Engineer: The target is an HxlR family transcriptional regulator from Actinomycetes. Its site is a mostly helical surface with an adjoining loop, and the binder is a 63-residue minibinder.

Target sequence: MSPVLPLPVTLADRASCAATDILRRVGEKWSVLILALLADRAYGFNELDRTVHGLSRRILTRTLRALESDGLVSRRETPERVEYALTDLGRSLLPLIIAIGEWAVEHASEISAAR

Starting binder: SMTKEEREAWLIRDIKKNGDFMEKLYNIFKREGTSEKAIALFLSSLIADRPSLKQQLAEVLAQ

Computed backbone of the complex, before any changes:
Amino acid sequence: MSPVLPLPVTLADRASCAATDILRRVGEKWSVLILALLADRAYGFNELDRTVHGLSRRILTRTLRALESDGLVSRRETPERVEYALTDLGRSLLPLIIAIGEWAVEHASEISAAR
Amino acid sequence: SMTKEEREAWLIRDIKKNGDFMEKLYNIFKREGTSEKAIALFLSSLIADRPSLKQQLAEVLAQ
């Protein structure tokens, strides 16, 4: 049964939508790889474009905007360039992403067998 | 419209850029305590996105 929403969207509903977005990022290759790269240091946009091989500027822009909107990456203007850096929240997520990868490789035979 | 030499130079830069990116990511994941198997999992998508890269590299090196 789908409940009718007779009340305004609550804070809990917004938090659930935000959490769903984060889970989606964990499954997105470019999001994960960019978060990992930014764990090393801040990068300018053109610097990221040159470094992240195989990713178009359009997709890079879209990915960075999504990560910024999620609070995982901060965008900062300096006199020389726009820089992107991992936030404290983004840094706290990276070990969890790594843990999922570790789980997947540990259970790879079981996962293969179920298919 | 590119000459053979220009295409070859571009390809070599392209392969190097991809290798540099993978090396950066490997070092970062290693520093974060990630196992070799998990690092391979995270980086394998870069290889999958460039299935022709190995073929193109082989062609360049065969010359």
């Amino acid at each position: 049964m789908s409940p009718v929403l007779p009340l305004p969207v609550t804070l809990a509903d917004r938090a659930s939508c935000a959490a769903t977005d984060i889970l989606r990022r964990v499954g997105e290759k470019w999001s994960v790889l960019i978060l990992a790269l930014l764990a090393d240091r801040a990068y300018g946009f053109n610097e990221l474009d040159r470094t992240v091989h195989g990713l178009s500027r359009r997709i890079l822009t879209r990915t960075l905007r999504a990560l910024e909107s999620d609070g995982l990456v901060s965008r900062r203007e300096t006199p020389e360039r726009v820089e992107y850096a991992l936030t404290d929240l983004g840094r706290s997520l990276l070990p969890l992403i790594i843990a999922i990868g570790e789980w997947a490789v540990e259970h790879a035979s079981e996962i293969s067998a179920a298919r | 419209s590119m000459t053979k030499e220009e295409r070859e130079a571009w390809l070599i830069r392209d392969i190097k850029k991809n290798g540099d990116f993978m090396e950066k990511l490997y070092n970062i994941f290693k520093r974060e305590g990630t196992s070799e198997k998990a690092i391979a999992l995270f980086l394998s998508s870069l290889i999958a996105d460039r299935p022709s890269l190995k073929q193109q590299l082989a062609e360049v090196l065969a010359q």

Analyst: Every structure and binding effect here comes from computation, not experiment.

Engineer: Would F to M at position 21 with A to S at position 38 be preferred over the starting binder?

Analyst: No, the start is predicted to bind better. Its F21 rests on target L37, T51 and V52, and its A38 on target E102. The variant has no reliable placement, and either mutation could be responsible.

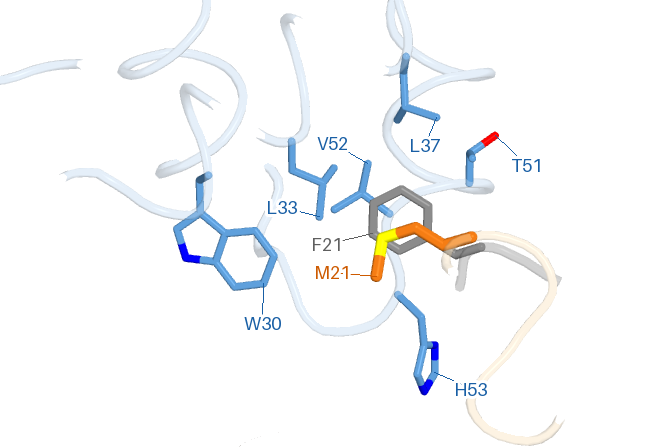
F to M at position 21, old side chain gray and new orange, with target residues including L37, T51 and V52 in blue. Dashes in these pictures mark polar contacts in a single prediction; the description keeps to bonds found in a majority of the models.

Engineer: Which way, if any, would S to H at position 1 move binding?

Analyst: It is predicted to stay put. Neither side chain makes lasting contact from this end of the binder.

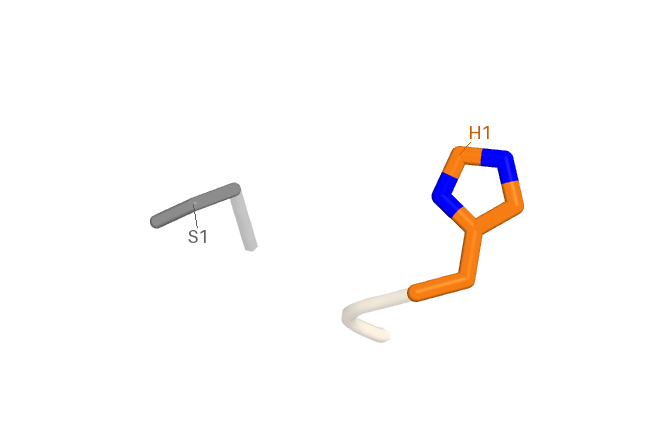
S to H at position 1, with no target residue close enough to draw.

Engineer: Would K to N at position 17 hurt the grip?

Analyst: No, modelled binding holds steady. Lysine only grazes target H53, so there seems little to lose. Asparagine gives up that touch, while binder F21 picks up H53.

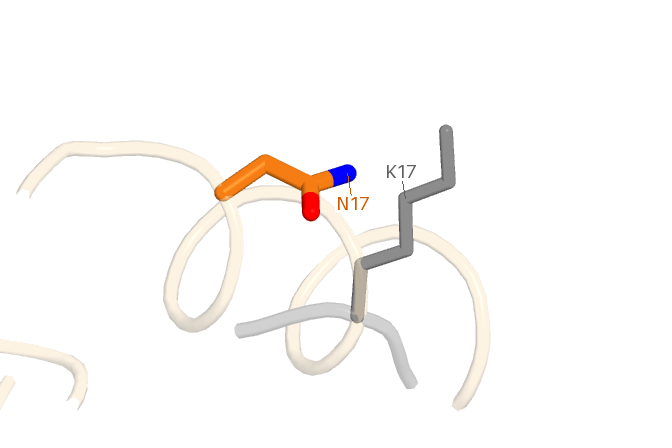
K to N at position 17, with no target residue in drawing range.

Engineer: Would F to K at position 21 with R to K at position 50 strengthen binding?

Analyst: No, predicted binding weakens, with no dependable pose. Binder R50 has no steady contact to lose, so I suspect the charge replacing a ring against target L37 and V52, though this step doesn't isolate it.

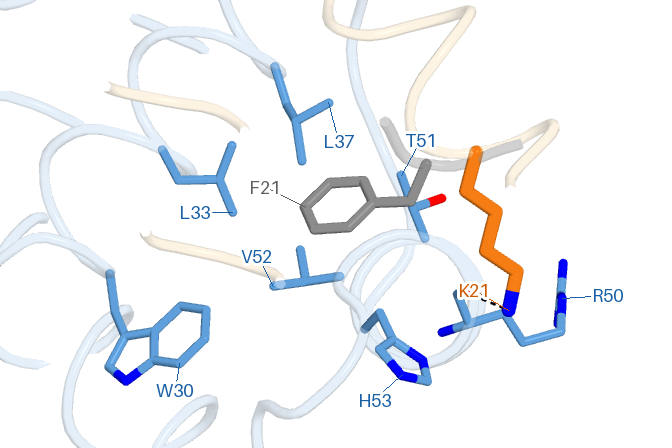
F to K at position 21, near target L37, T51 and V52.

Engineer: Should I worry about K to D at position 37 with F to K at position 42?

Analyst: Yes, binding is predicted to worsen, and the placement becomes uncertain. Binder K37 lies against target V105, and binder F42 among target V32, I97, I98 and G101. Burying a charge in that nonpolar patch is probably costly, but both mutations may contribute.

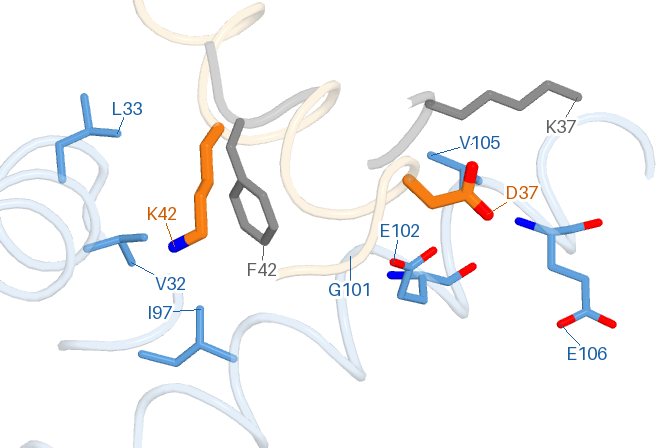
K to D at position 37 and F to K at position 42, near target V32, I97, G101 and V105.

Engineer: Would D to W at position 49 beat the best design so far?

Analyst: No, the start is predicted to bind better. Binder D49 has no steady partner and the variant has no trustworthy pose, so the contacts don't explain this.

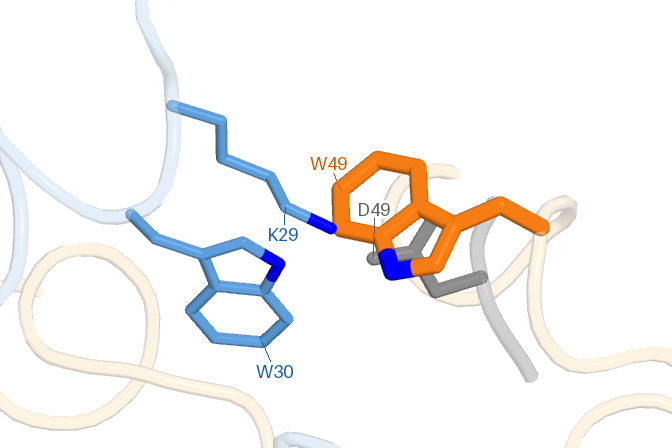
D to W at position 49, near target K29 and W30.

Engineer: Where would S to A at position 45 with D to N at position 49 move binding?

Analyst: Downward, in the prediction, with no settled pose. Binder S45 originally touches target K29. Removing a hydroxyl and a negative charge near that lysine may cost polar attraction, though their effects can't be separated.

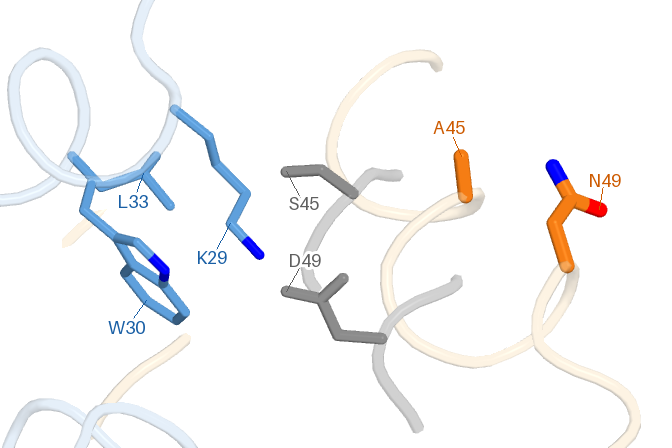
S to A at position 45 and D to N at position 49, near target K29, W30 and L33.

Engineer: Would I to Q at position 28 loosen the binder's hold?

Analyst: No, binding is expected to hold steady. Isoleucine meets target A36, L37 and D40, while glutamine meets A39 and D40. This spot on the first helix seems exposed enough to accept a polar group.

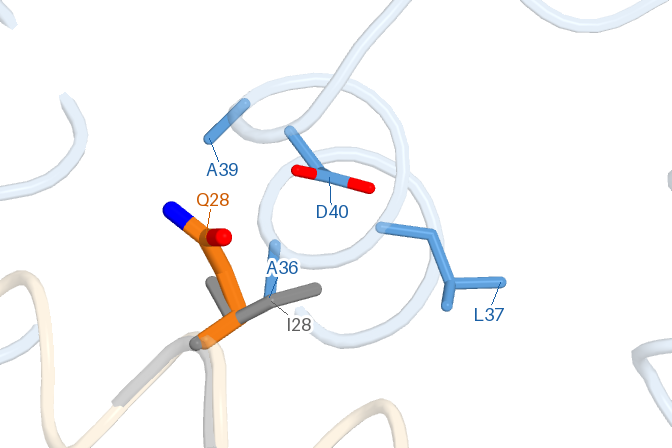
I to Q at position 28, beside target A36, L37, A39 and D40.

Engineer: Would E to R at position 32 tighten the grip?

Analyst: No, the modelled grip weakens. Glutamate forms a salt bridge with target R91 and leans on L94 and I98. The variant can't be placed reliably, plausibly because arginine turns that attraction into repulsion.

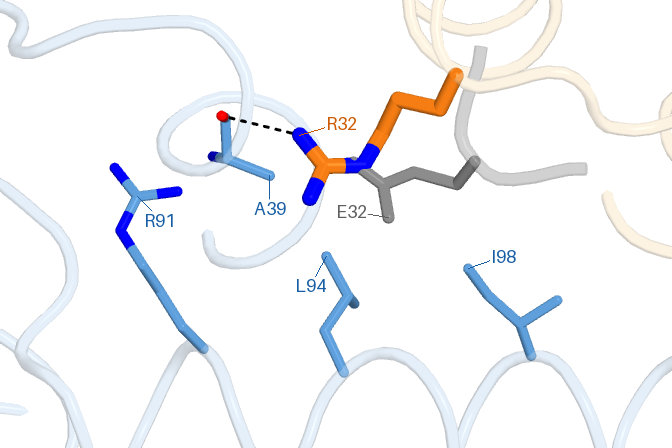
E to R at position 32, near target R91, L94 and I98.

Engineer: Is K to H at position 17 with F to T at position 29 cause for concern?

Analyst: Yes, predicted binding worsens, and no convincing pose emerges. Binder K17 barely reaches target H53, whereas binder F29 covers target A36 and I98. Losing that ring is the likelier cause, though unproven.

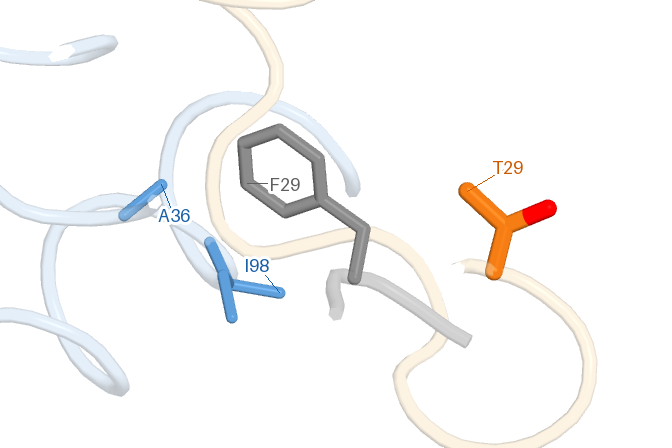
F to T at position 29, near target A36 and I98.

Engineer: Would K to S at position 37 with A to Q at position 38 be preferred?

Analyst: No, the start has better computed binding. The original residues sit against target V105 and E102, respectively, and the variant's placement is unclear. Glutamine may crowd alanine's space, or serine may be too short to reach.

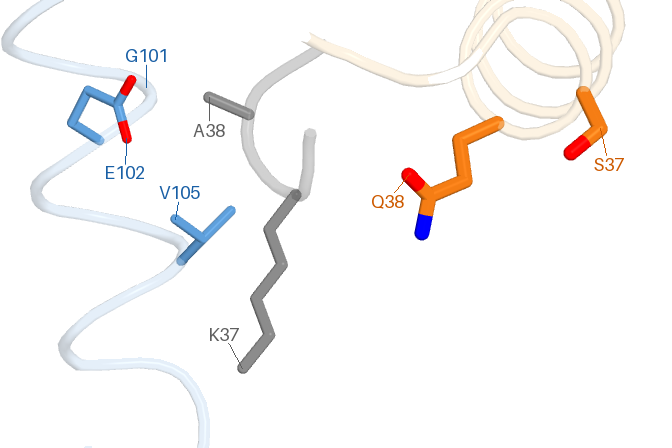
K to S at position 37 and A to Q at position 38, near target G101, E102 and V105.

Engineer: In what direction would F to W at position 21 with L to V at position 46 move binding?

Analyst: Neither way, by prediction, so the start remains the best design so far. Tryptophan keeps target T51 and V52 and trades L37 for H53. Valine keeps target W30 and L33 and adds K29, while binder K24 loses target T51. Gains and losses may cancel.

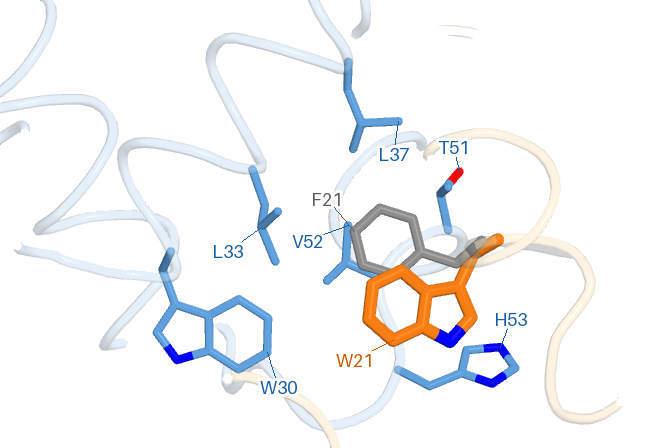
F to W at position 21, near target L37, T51, V52 and H53.

Engineer: Would D to E at position 14 hurt the grip?

Analyst: No, it is predicted to improve it, and the mutation carries forward. Neither acid has a steady target contact. Elsewhere, binder L61 now meets target V105, and binder A62 makes a backbone hydrogen bond to target S109. The effect seems indirect, and its cause is unclear.

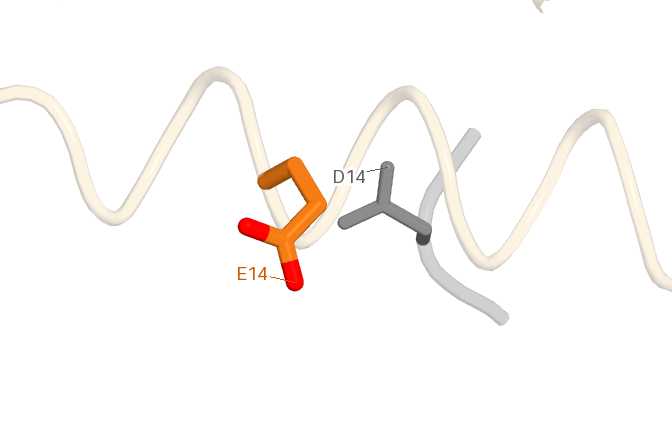
D to E at position 14, with no target residue near enough to show.

Engineer: Would F to L at position 21 with P to A at position 51 strengthen binding?

Analyst: Yes, predicted binding strengthens greatly, and both carry forward. In the preceding best design, F21 touches target T51 and V52; leucine reaches W30, L37 and T51. Binder K17 gains target H53, while the new contacts of binder L61 and A62 vanish. Binder position 51 has no steady contact either way. Branched leucine may fit the nonpolar patch better, and replacing proline may steady the second helix, but neither mutation is tested alone.

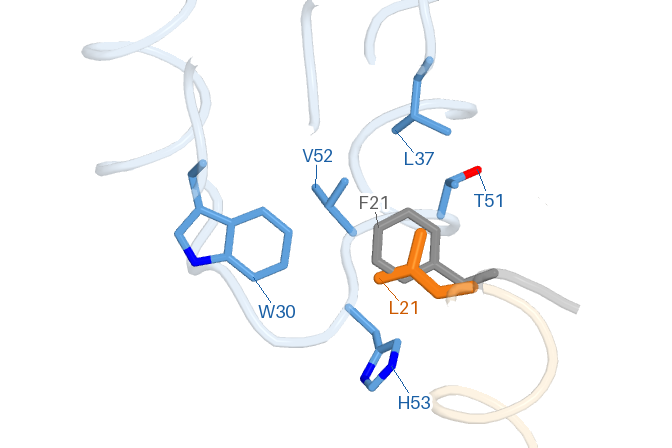
F to L at position 21, near target W30, L37 and T51.

Engineer: Should I worry about F to L at position 29 with F to I at position 42?

Analyst: Yes, binding is expected to worsen. Binder position 29 loses target L33 and A36, and position 42 loses target V32, I97 and G101; both keep only I98. The smaller side chains apparently underfill this surface. Binder L25 gains target A36 and binder D49 forms a salt bridge with target K29, without making up the loss.

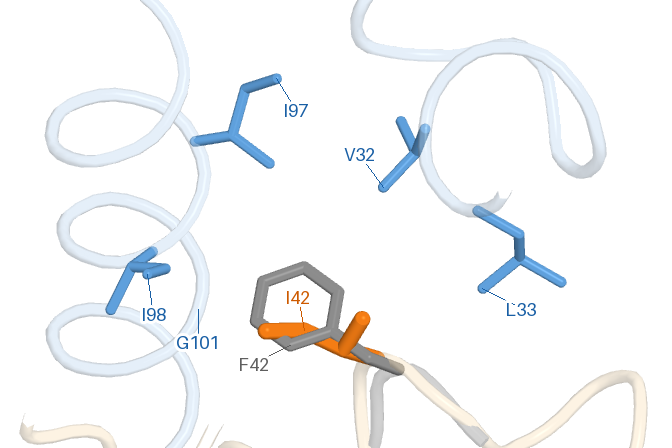
F to I at position 42, near target V32, I97, I98 and G101.

Engineer: Would K to R at position 17 with R to Q at position 31 be preferred over the best design so far?

Analyst: No, neither design is predicted to bind better, so these aren't kept. Binder R17 stays against target H53 but loses the backbone hydrogen bond. Binder Q31 only brushes target D40, where arginine makes a salt bridge, suggesting that bridge is dispensable.

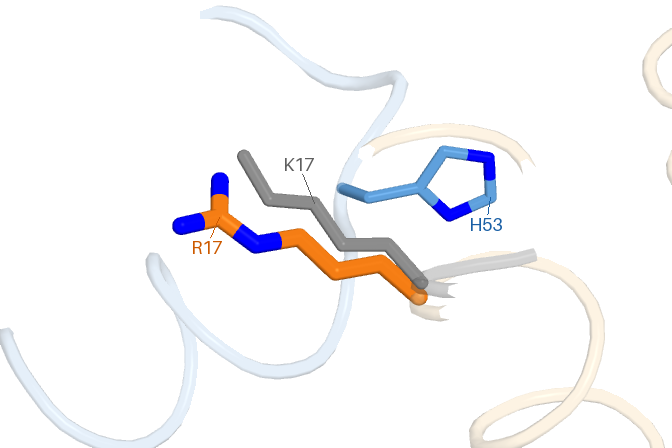
K to R at position 17, beside target H53.

Engineer: Which way would L to M at position 21 with F to N at position 42 move binding?

Analyst: Downward, in the model. Methionine trades target W30, L37 and T51 for L33, V52 and H53. Asparagine gives up the ring's broad packing and just skims target V32 and L33. Binder K17 gains target R50 and a hydrogen bond to target D49's backbone, and binder N18 settles against target H53. Lost nonpolar packing probably outweighs these, though either mutation could contribute.

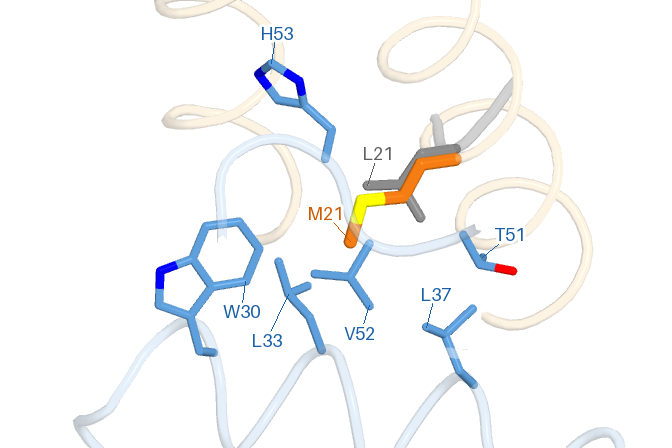
L to M at position 21, near target W30, L33, L37, V52 and H53.

Engineer: Which design is best overall?

Analyst: The one with D to E at position 14, F to L at position 21 and P to A at position 51. It is predicted to bind far better than the start, with a confidently modelled interface.

Final binder: SMTKEEREAWLIREIKKNGDLMEKLYNIFKREGTSEKAIALFLSSLIADRASLKQQLAEVLAQ

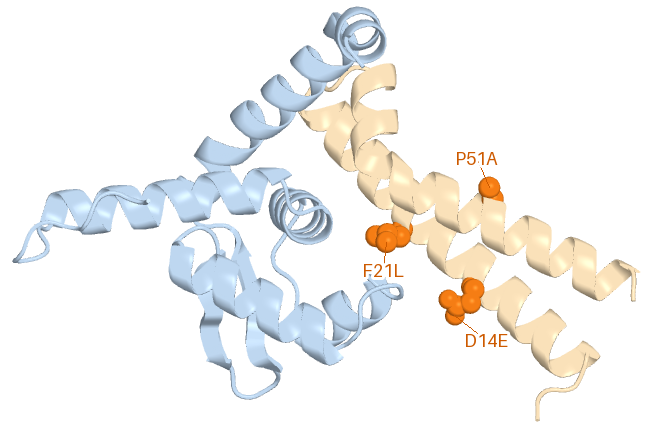
The final complex, target pale blue and binder pale orange, with side chains that differ from the start as orange spheres.

Engineer: What does this target want from a binder?

Analyst: The predictions favor a nonpolar face on two helices: binder F29 and F42 around target I98, and binder L21 and L25 against target L37. Leucine at 21 is favored together with alanine at 51, on a binder carrying E14. Around that core, they favor binder E32 opposite target R91, and binder S45 and D49 near target K29. Binder positions 17, 28 and 31 tolerate some change.

They disfavor a positive charge at binder position 32 and tryptophan at 49. Paired mutations also suggest avoiding lysine at 21, smaller or polar replacements for the rings at 29 and 42, and anything larger than alanine at 38.